# An antibody Fv against a Clostridiaceae DUF3892 protein

The surface our antibody covers has two parts: strands that display arginines and a tyrosine, and a loop that runs through proline, glycine and several charged residues. It belongs to a DUF3892 domain-containing protein from Clostridiaceae.

Here is the target: MHRITGVKHDEKGEIVAYRLDNGQVVSKEEGIRLASEGQIEGVRVGTSKKGEKYLRSLPDGKDENNLDNLPEIQ

And here is the starting Fv: VH: EVQLVQSGAEVKKPGSSVKVSCKASGGNFEKHDFSWVRQAPGQGLEWMGGIIVIEGTANYAQKFQGRVTITADESTSTAYMELSSLRSEDTAVYYCARQGKGSIGIDSWGQGTLVTVSS VL: NFMLTQPHSVSESPGKTVTISCTRSSGSIGSNSVYWYQQRPGSAPTTVIYRENKRPSGVPDRFSGSIDSSSNSASLTISGLKTEDEADYYCQSGDSYKDIAVFGGGTKLTVL

Predicted starting complex, target first:
Amino acid sequence: MHRITGVKHDEKGEIVAYRLDNGQVVSKEEGIRLASEGQIEGVRVGTSKKGEKYLRSLPDGKDENNLDNLPEIQ
Amino acid sequence: EVQLVQSGAEVKKPGSSVKVSCKASGGNFEKHDFSWVRQAPGQGLEWMGGIIVIEGTANYAQKFQGRVTITADESTSTAYMELSSLRSEDTAVYYCARQGKGSIGIDSWGQGTLVTVSS
Amino acid sequence: NFMLTQPHSVSESPGKTVTISCTRSSGSIGSNSVYWYQQRPGSAPTTVIYRENKRPSGVPDRFSGSIDSSSNSASLTISGLKTEDEADYYCQSGDSYKDIAVFGGGTKLTVL
Repeated sequence: MHRITGVKHDEKGEIVAYRLDNGQVVSKEEGIRLASEGQIEGVRVGTSKKGEKYLRSLPDGKDENNLDNLPEIQ
Repeated sequence: EVQLVQSGAEVKKPGSSVKVSCKASGGNFEKHDFSWVRQAPGQGLEWMGGIIVIEGTANYAQKFQGRVTITADESTSTAYMELSSLRSEDTAVYYCARQGKGSIGIDSWGQGTLVTVSS
Repeated sequence: NFMLTQPHSVSESPGKTVTISCTRSSGSIGSNSVYWYQQRPGSAPTTVIYRENKRPSGVPDRFSGSIDSSSNSASLTISGLKTEDEADYYCQSGDSYKDIAVFGGGTKLTVL
């Protein structure tokens, strides 16, 4: 079980990577795979109208689980 | 600053439907979820439902399940709420509300739309 | 299903401090974020507290929010009361897994 501790955006503002609580940086696609297998707490996998998968914070009241509150990784 | 501008007041007969629009300006429409909240005269706020704009999926309070439809149009940055089979107790001010990112809480409210249901 | 219970009304004098409670009927108050809204007569609500204790830009620092797990409640505290604070106040929370929201019944604050 992991927790996301950072996010990386490209120049268009799209998320391209996540940092986990073990320090590992994973691609967006790998982060989605881990979440779909139940390995990341505080998130779920969403599917946009265009069929693109993404991670969505659960509204659990914890700032550390809110993807919008996480620091940008370099 | 985001602004939510709702469609004008309506007078409806029992058994009919109403569709209220809510145009958002000044923000990333698709990155926010939207809620609809109503307030009958002299009463408190009542959550009706909401929509996850990027997914196009809506969730409804059990009381309104089957009578309410909430949709969004990204191309016009507009959310909609349609309530069918209107009754006199549906007379209320209907608010659209933008949720904060990753939140069920509201960071901006529309001005409200009065819907009056009378014979 | 759960309810959020607020006192129907509270009153206090200008310059004093008032606290408005919001008690959750089932499940832990701390399991979901709590929000507070101010509604003046004839106006749309505005958000004064989000995520327990945070203030939107433009909301005075005399508005504060807190959580008390022992009483299973949230509180809105307004210090240095002004006559302009006279309004209805609503708390809100929800259910993390169902993407639903629940409002408290509202509290009328009178500033005497």

Every structure and binding outcome here is a prediction, with no measurement behind it. Binder residues carry the label VH or VL, and numbering runs sequentially along each chain, without an antibody numbering scheme.

At the start, VH D33, VH E55 and VH E74 form salt bridges with target R56, R44 and K49, respectively. CDR-H3 and the VL loops meet the target loop around P59. We compare each variant with the reference, the best design so far.

## 1. VH K31Y

We begin in CDR-H1, where VH K31 has no steady contact with the target, and swap it for tyrosine. Predicted affinity stays about the same, so the start remains our reference. The tyrosine finds no lasting partner either, which probably explains why trading a charge for a ring matters so little.

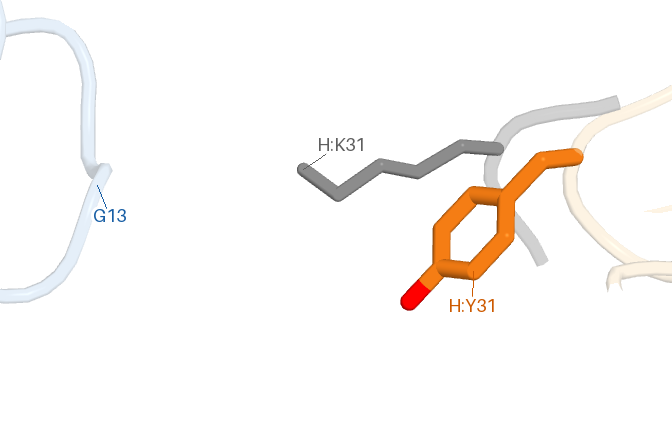
VH K31Y is shown with target G13, with the old side chain in gray, the new one in orange and the target in blue. Throughout, dashed lines are the polar contacts of just the one model drawn; some don't hold up in repeat predictions, and the text doesn't count them.

## 2. VH I54F

VH I54, in CDR-H2, rests against target Y54 and shares a backbone hydrogen bond with target K49. Swapping it for phenylalanine is predicted to boost binding, and this variant becomes the reference.

Phenylalanine keeps those contacts and also reaches target S48. Farther away, VL G30 and VL S33 gain backbone hydrogen bonds to target K62 and D60, respectively. A broad, flat ring plausibly covers the strands better than a short, branched side chain.

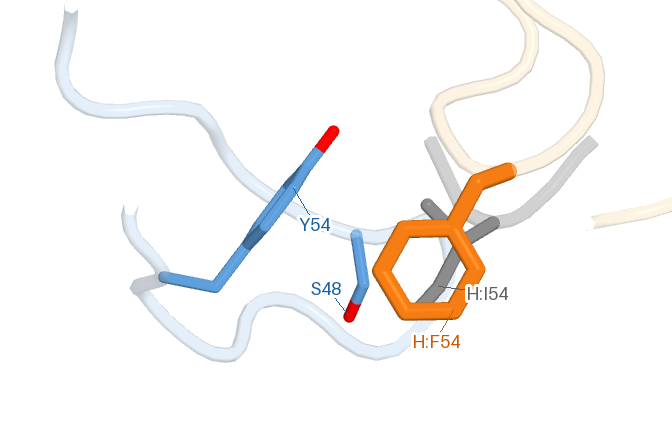
VH I54F is shown beside target S48 and Y54.

## 3. VH F54Y and VH I104L

Now VH F54, lying on target S48 and Y54, becomes tyrosine. In CDR-H3, VH I104, whose backbone bonds to that of target P59, becomes leucine. Computed binding goes up, and we carry both swaps forward.

The tyrosine preserves the contacts of phenylalanine. The leucine keeps its backbone bond and adds packing against target P59, while VH K101 loses a hydrogen bond to target N66. A closer fit to the proline may help, but we cannot divide the credit between the swaps.

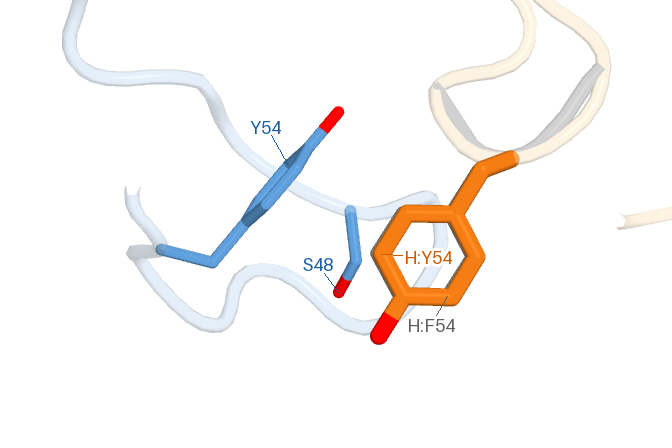
VH F54Y is shown with target S48 and Y54.

## 4. VH E55T

VH E55 forms a salt bridge with target R44, hydrogen bonds to target Y54 and lies against target T47 and Y54. With threonine in its place, predicted affinity decreases sharply, and we keep the glutamate.

The complex can no longer be modelled reliably, so we have no new contacts to inspect. Threonine presumably lacks both the reach and the charge to engage the arginine.

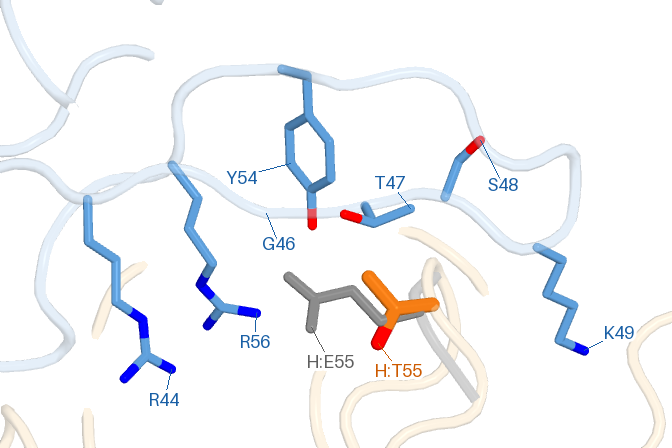
VH E55T is shown amid target R44, G46, T47, S48, K49, Y54 and R56.

## 5. VL S96I

In CDR-L3, VL S96 sits against target L58, P59 and D60. Swapping it for isoleucine leaves computed binding about level, and the reference stands.

Isoleucine touches the same residues. VH K101 regains its bond to target N66, but VL R51 loses a hydrogen bond to target G61, and VL E52 a salt bridge with target K62. The extra hydrophobic bulk seems to bring no net benefit.

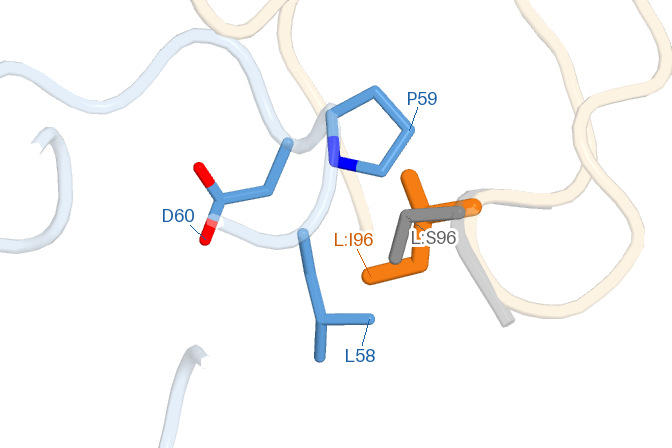
VL S96I is shown against target L58, P59 and D60.

## 6. VL S31A

VL S31, in CDR-L1, only grazes target D60 and K62, and here it becomes alanine. Predicted affinity is essentially unchanged, so the serine stays. Alanine makes the same glancing contacts, and the bond from VH K101 to target N66 reappears. The hydroxyl appears dispensable at this edge of the interface.

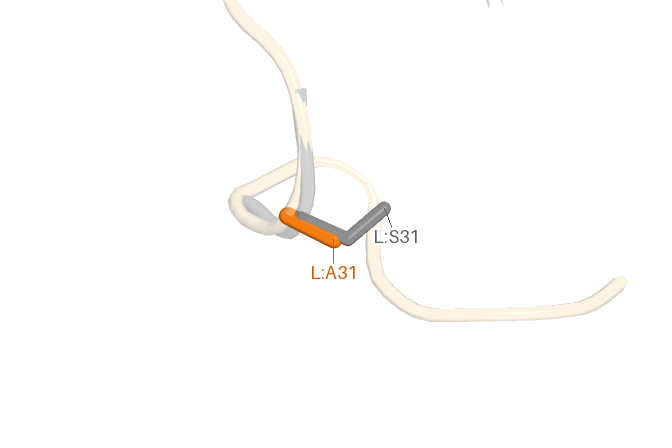
VL S31A is shown with no target residue near enough to draw.

## 7. VH D33Y and VL S33V

Tyrosine replaces VH D33, the salt bridge partner of target R56. Valine replaces VL S33, which hydrogen bonds to the backbone of target D60 and G61 and nestles against that glycine. Together they are predicted to diminish binding greatly, and neither is kept.

The tyrosine hydrogen bonds to target R56, and the valine merely leans on target D60. The interface also rearranges: VL Y97 and VL D99 engage target R44 and R56, respectively, while VH E55 and VH I52 let go of them. Losing either the charge or the serine's hydrogen bonds could be costly, and this variant cannot separate the two.

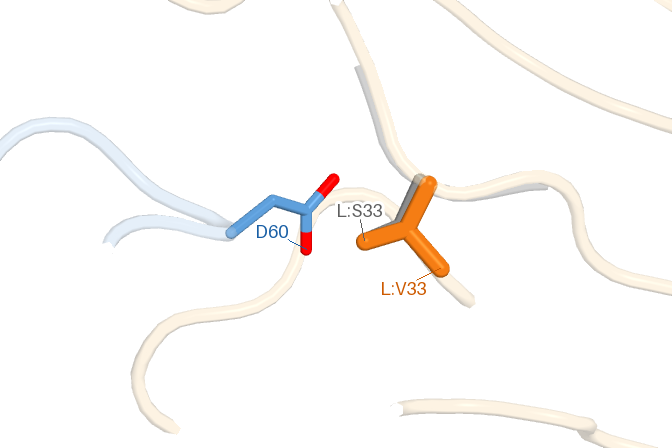
VL S33V is shown with target D60, with the old binder laid onto the new pose.

## 8. VH S103L and VL S33Q

This time VL S33, bonded to the target loop's backbone, becomes glutamine, while VH S103, which just brushes target P59 and G61, becomes leucine. Computed binding goes down, so both serines remain.

Glutamine lies against target P59 and G61 without the serine's hydrogen bonds, and leucine hardly reaches target P59. Contacts appear with target E14 and D68, but VH G102 and VL G30 lose their bonds to the loop. We might infer that a small polar residue suits VL 33, though neither swap at that position comes alone.

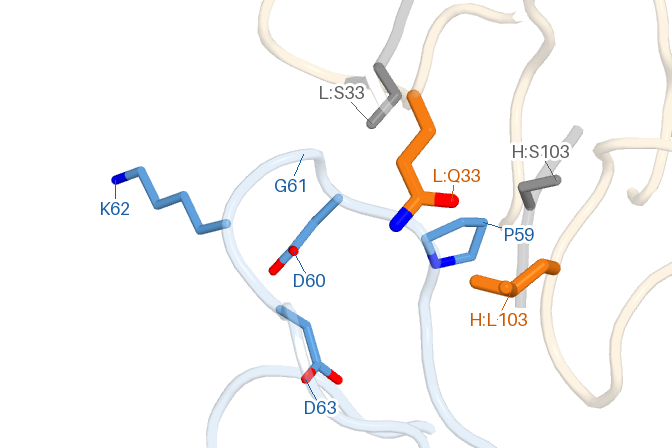
VL S33Q and VH S103L are shown along target residues P59 through D63.

## 9. VL Y35H

VL Y35 makes only faint contact with target G61. When it becomes histidine, predicted affinity decreases steeply, and the reference keeps its tyrosine.

Histidine has no steady target contact, and so small a direct loss does not explain the result. Around it, VH G102, VH L104 and VL G30 lose contacts with target G61, P59 and K62, respectively, while other backbone bonds form. Perhaps the tyrosine supports the binder loops that hold this stretch.

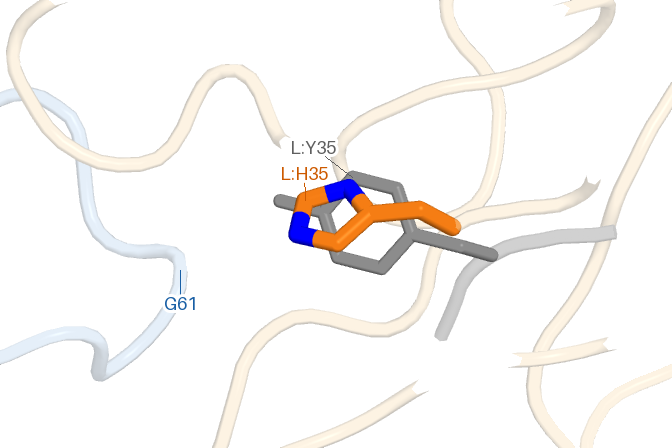
VL Y35H is shown near target G61.

## 10. VH L104T

VH L104 presses against target P59 and shares a backbone hydrogen bond with it. A swap to threonine is predicted to diminish binding, so leucine stays.

Threonine still touches the proline, but the backbone bond disappears. So do the hydrogen bond from VL R51 to target G61 and the contact of VL S96 with target L58. A shorter, more polar side chain may seat the target loop less well.

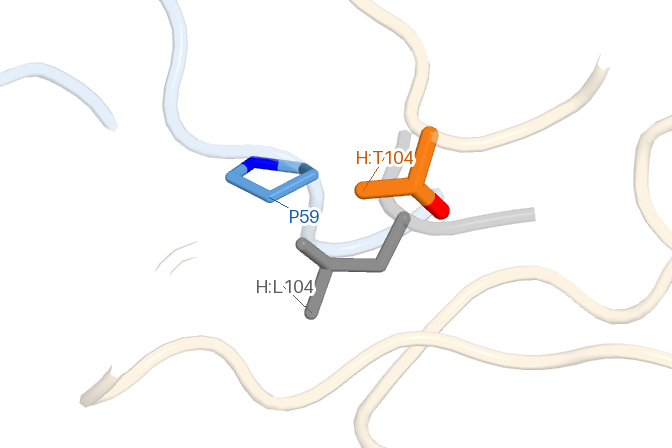
VH L104T is shown beside target P59.

## 11. VH Y54I

VH Y54 covers target S48 and Y54, with a backbone bond to target K49. Here it returns to the starting isoleucine. Computed binding goes down by a wide margin, and we retain tyrosine.

Isoleucine keeps the backbone bond and still meets target Y54, but it misses target S48. VL R51 also loses its hydrogen bond to target G61. This supports the idea that a ring covers the strands better.

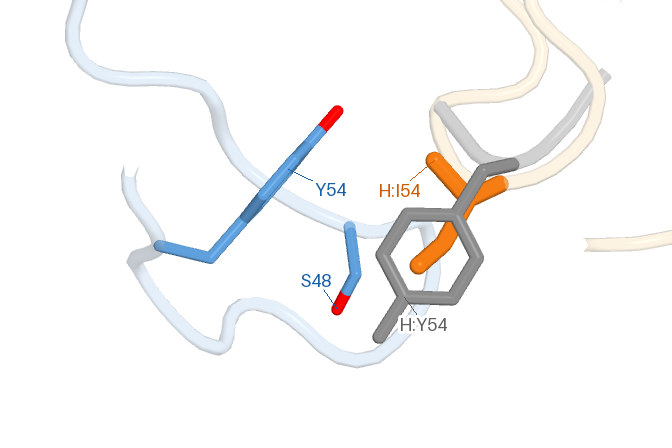
VH Y54I is shown with target S48 and Y54.

## 12. VH Y54L

The same VH tyrosine, resting on target S48 and Y54, now becomes leucine. Predicted affinity decreases, though less than with isoleucine, and the reference holds.

Leucine reaches both residues and keeps the backbone bond to target K49, so the contacts alone do not explain the loss. An aromatic face may simply fit those partners more closely.

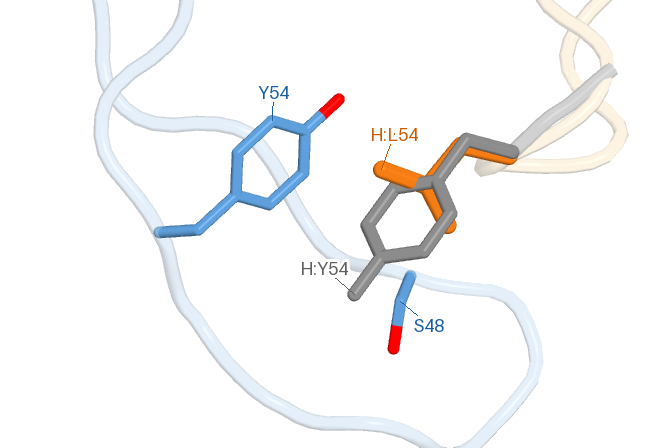
VH Y54L is shown next to target S48 and Y54.

## 13. VL D99E

VL D99, in CDR-L3, is only marginally in touch with target R44 and P59. Glutamate offers the same charge on a side chain one carbon longer. Predicted affinity increases, and this variant is our new reference.

The glutamate forms salt bridges with target R44 and R56 and settles against target P59, although VL E52 loses its salt bridge with target K62. The added length probably brings the carboxylate within reach of the arginines.

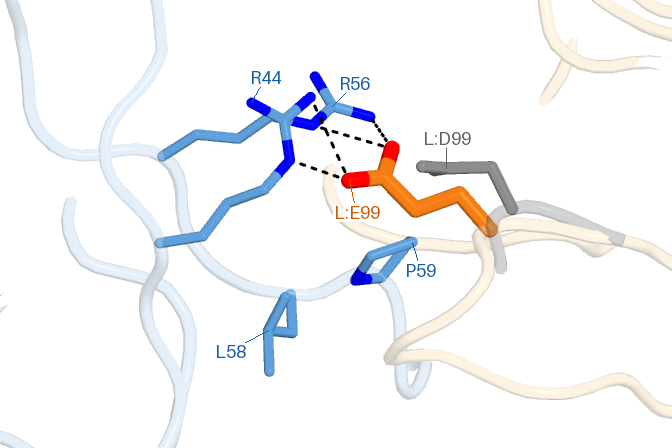
VL D99E is shown with target R44, R56, L58 and P59.

## 14. VH E55G

VH E55 still pairs with target R44, and both touches and hydrogen bonds to target Y54. Glycine removes that side chain altogether. The swap is predicted to diminish binding severely, and we leave it behind.

As with threonine, no dependable binding arrangement emerges. The acid at VL 99 apparently cannot stand in for this one, even though both reach target R44 in the reference.

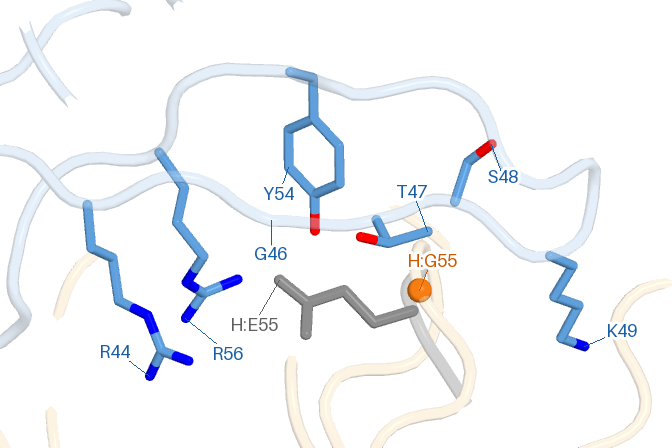
VH E55G is shown amid target R44, G46, T47, S48, K49, Y54 and R56.

## 15. VL S96Y and VL E99Y

Tyrosines replace both VL S96, which lies along target L58, P59 and D60, and VL E99, which bridges target R44 and R56 and touches target P59. Computed binding goes down, and neither swap is carried forward.

VL Y96 keeps the serine's partners. VL Y99 still meets the proline, but offers only a hydrogen bond to target R56 in place of the salt bridges. New salt bridges from VH K101 to target D68 and from VL K54 to target D63 apparently do not compensate. The lost charge is a likely cause, though bulk at VL 96 may contribute.

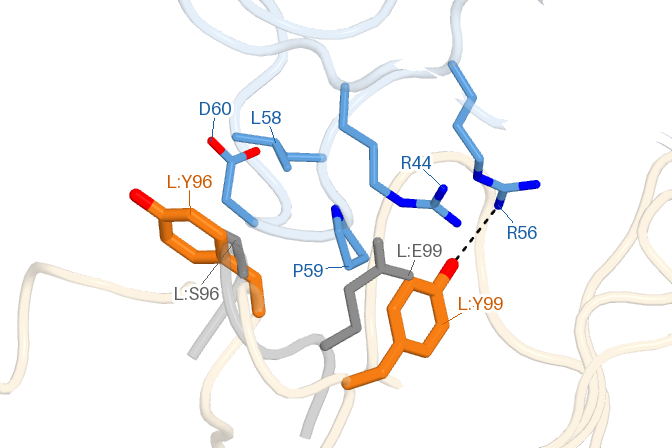
VL E99Y and VL S96Y are shown with target R44, R56, L58, P59 and D60.

## What this target wants from a binder

Variant 13 ranks best overall. It differs from the start by VH I54Y, VH I104L and VL D99E, its predicted binding is far stronger, and its interface is modelled with confidence.

Here is its sequence: VH: EVQLVQSGAEVKKPGSSVKVSCKASGGNFEKHDFSWVRQAPGQGLEWMGGIIVYEGTANYAQKFQGRVTITADESTSTAYMELSSLRSEDTAVYYCARQGKGSLGIDSWGQGTLVTVSS VL: NFMLTQPHSVSESPGKTVTISCTRSSGSIGSNSVYWYQQRPGSAPTTVIYRENKRPSGVPDRFSGSIDSSSNSASLTISGLKTEDEADYYCQSGDSYKEIAVFGGGTKLTVL

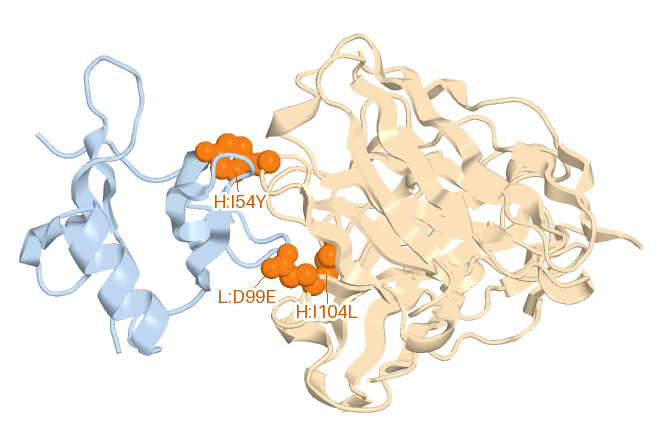
The whole final complex is shown with the target in pale blue, the binder in pale orange and the side chains that differ from the start as orange spheres.

On the strands, the predictions favor acids that reach target R44 and R56: glutamate at VH 55 and VL 99, and probably aspartate at VH 33. They also favor an aromatic ring at VH 54, spread over target S48 and Y54.

Along the target loop, they favor leucine at VH 104 against the proline, tyrosine at VL 35, and probably serine at VL 33 to bond with the backbone. VH 31, VL 31 and VL 96 each tolerate the swap made there alone, without a predicted gain.

To preserve predicted affinity, avoid shortening or neutralizing the glutamates, replacing the ring at VH 54 with an aliphatic side chain, or treating VL Y35 as expendable because it touches the target so lightly.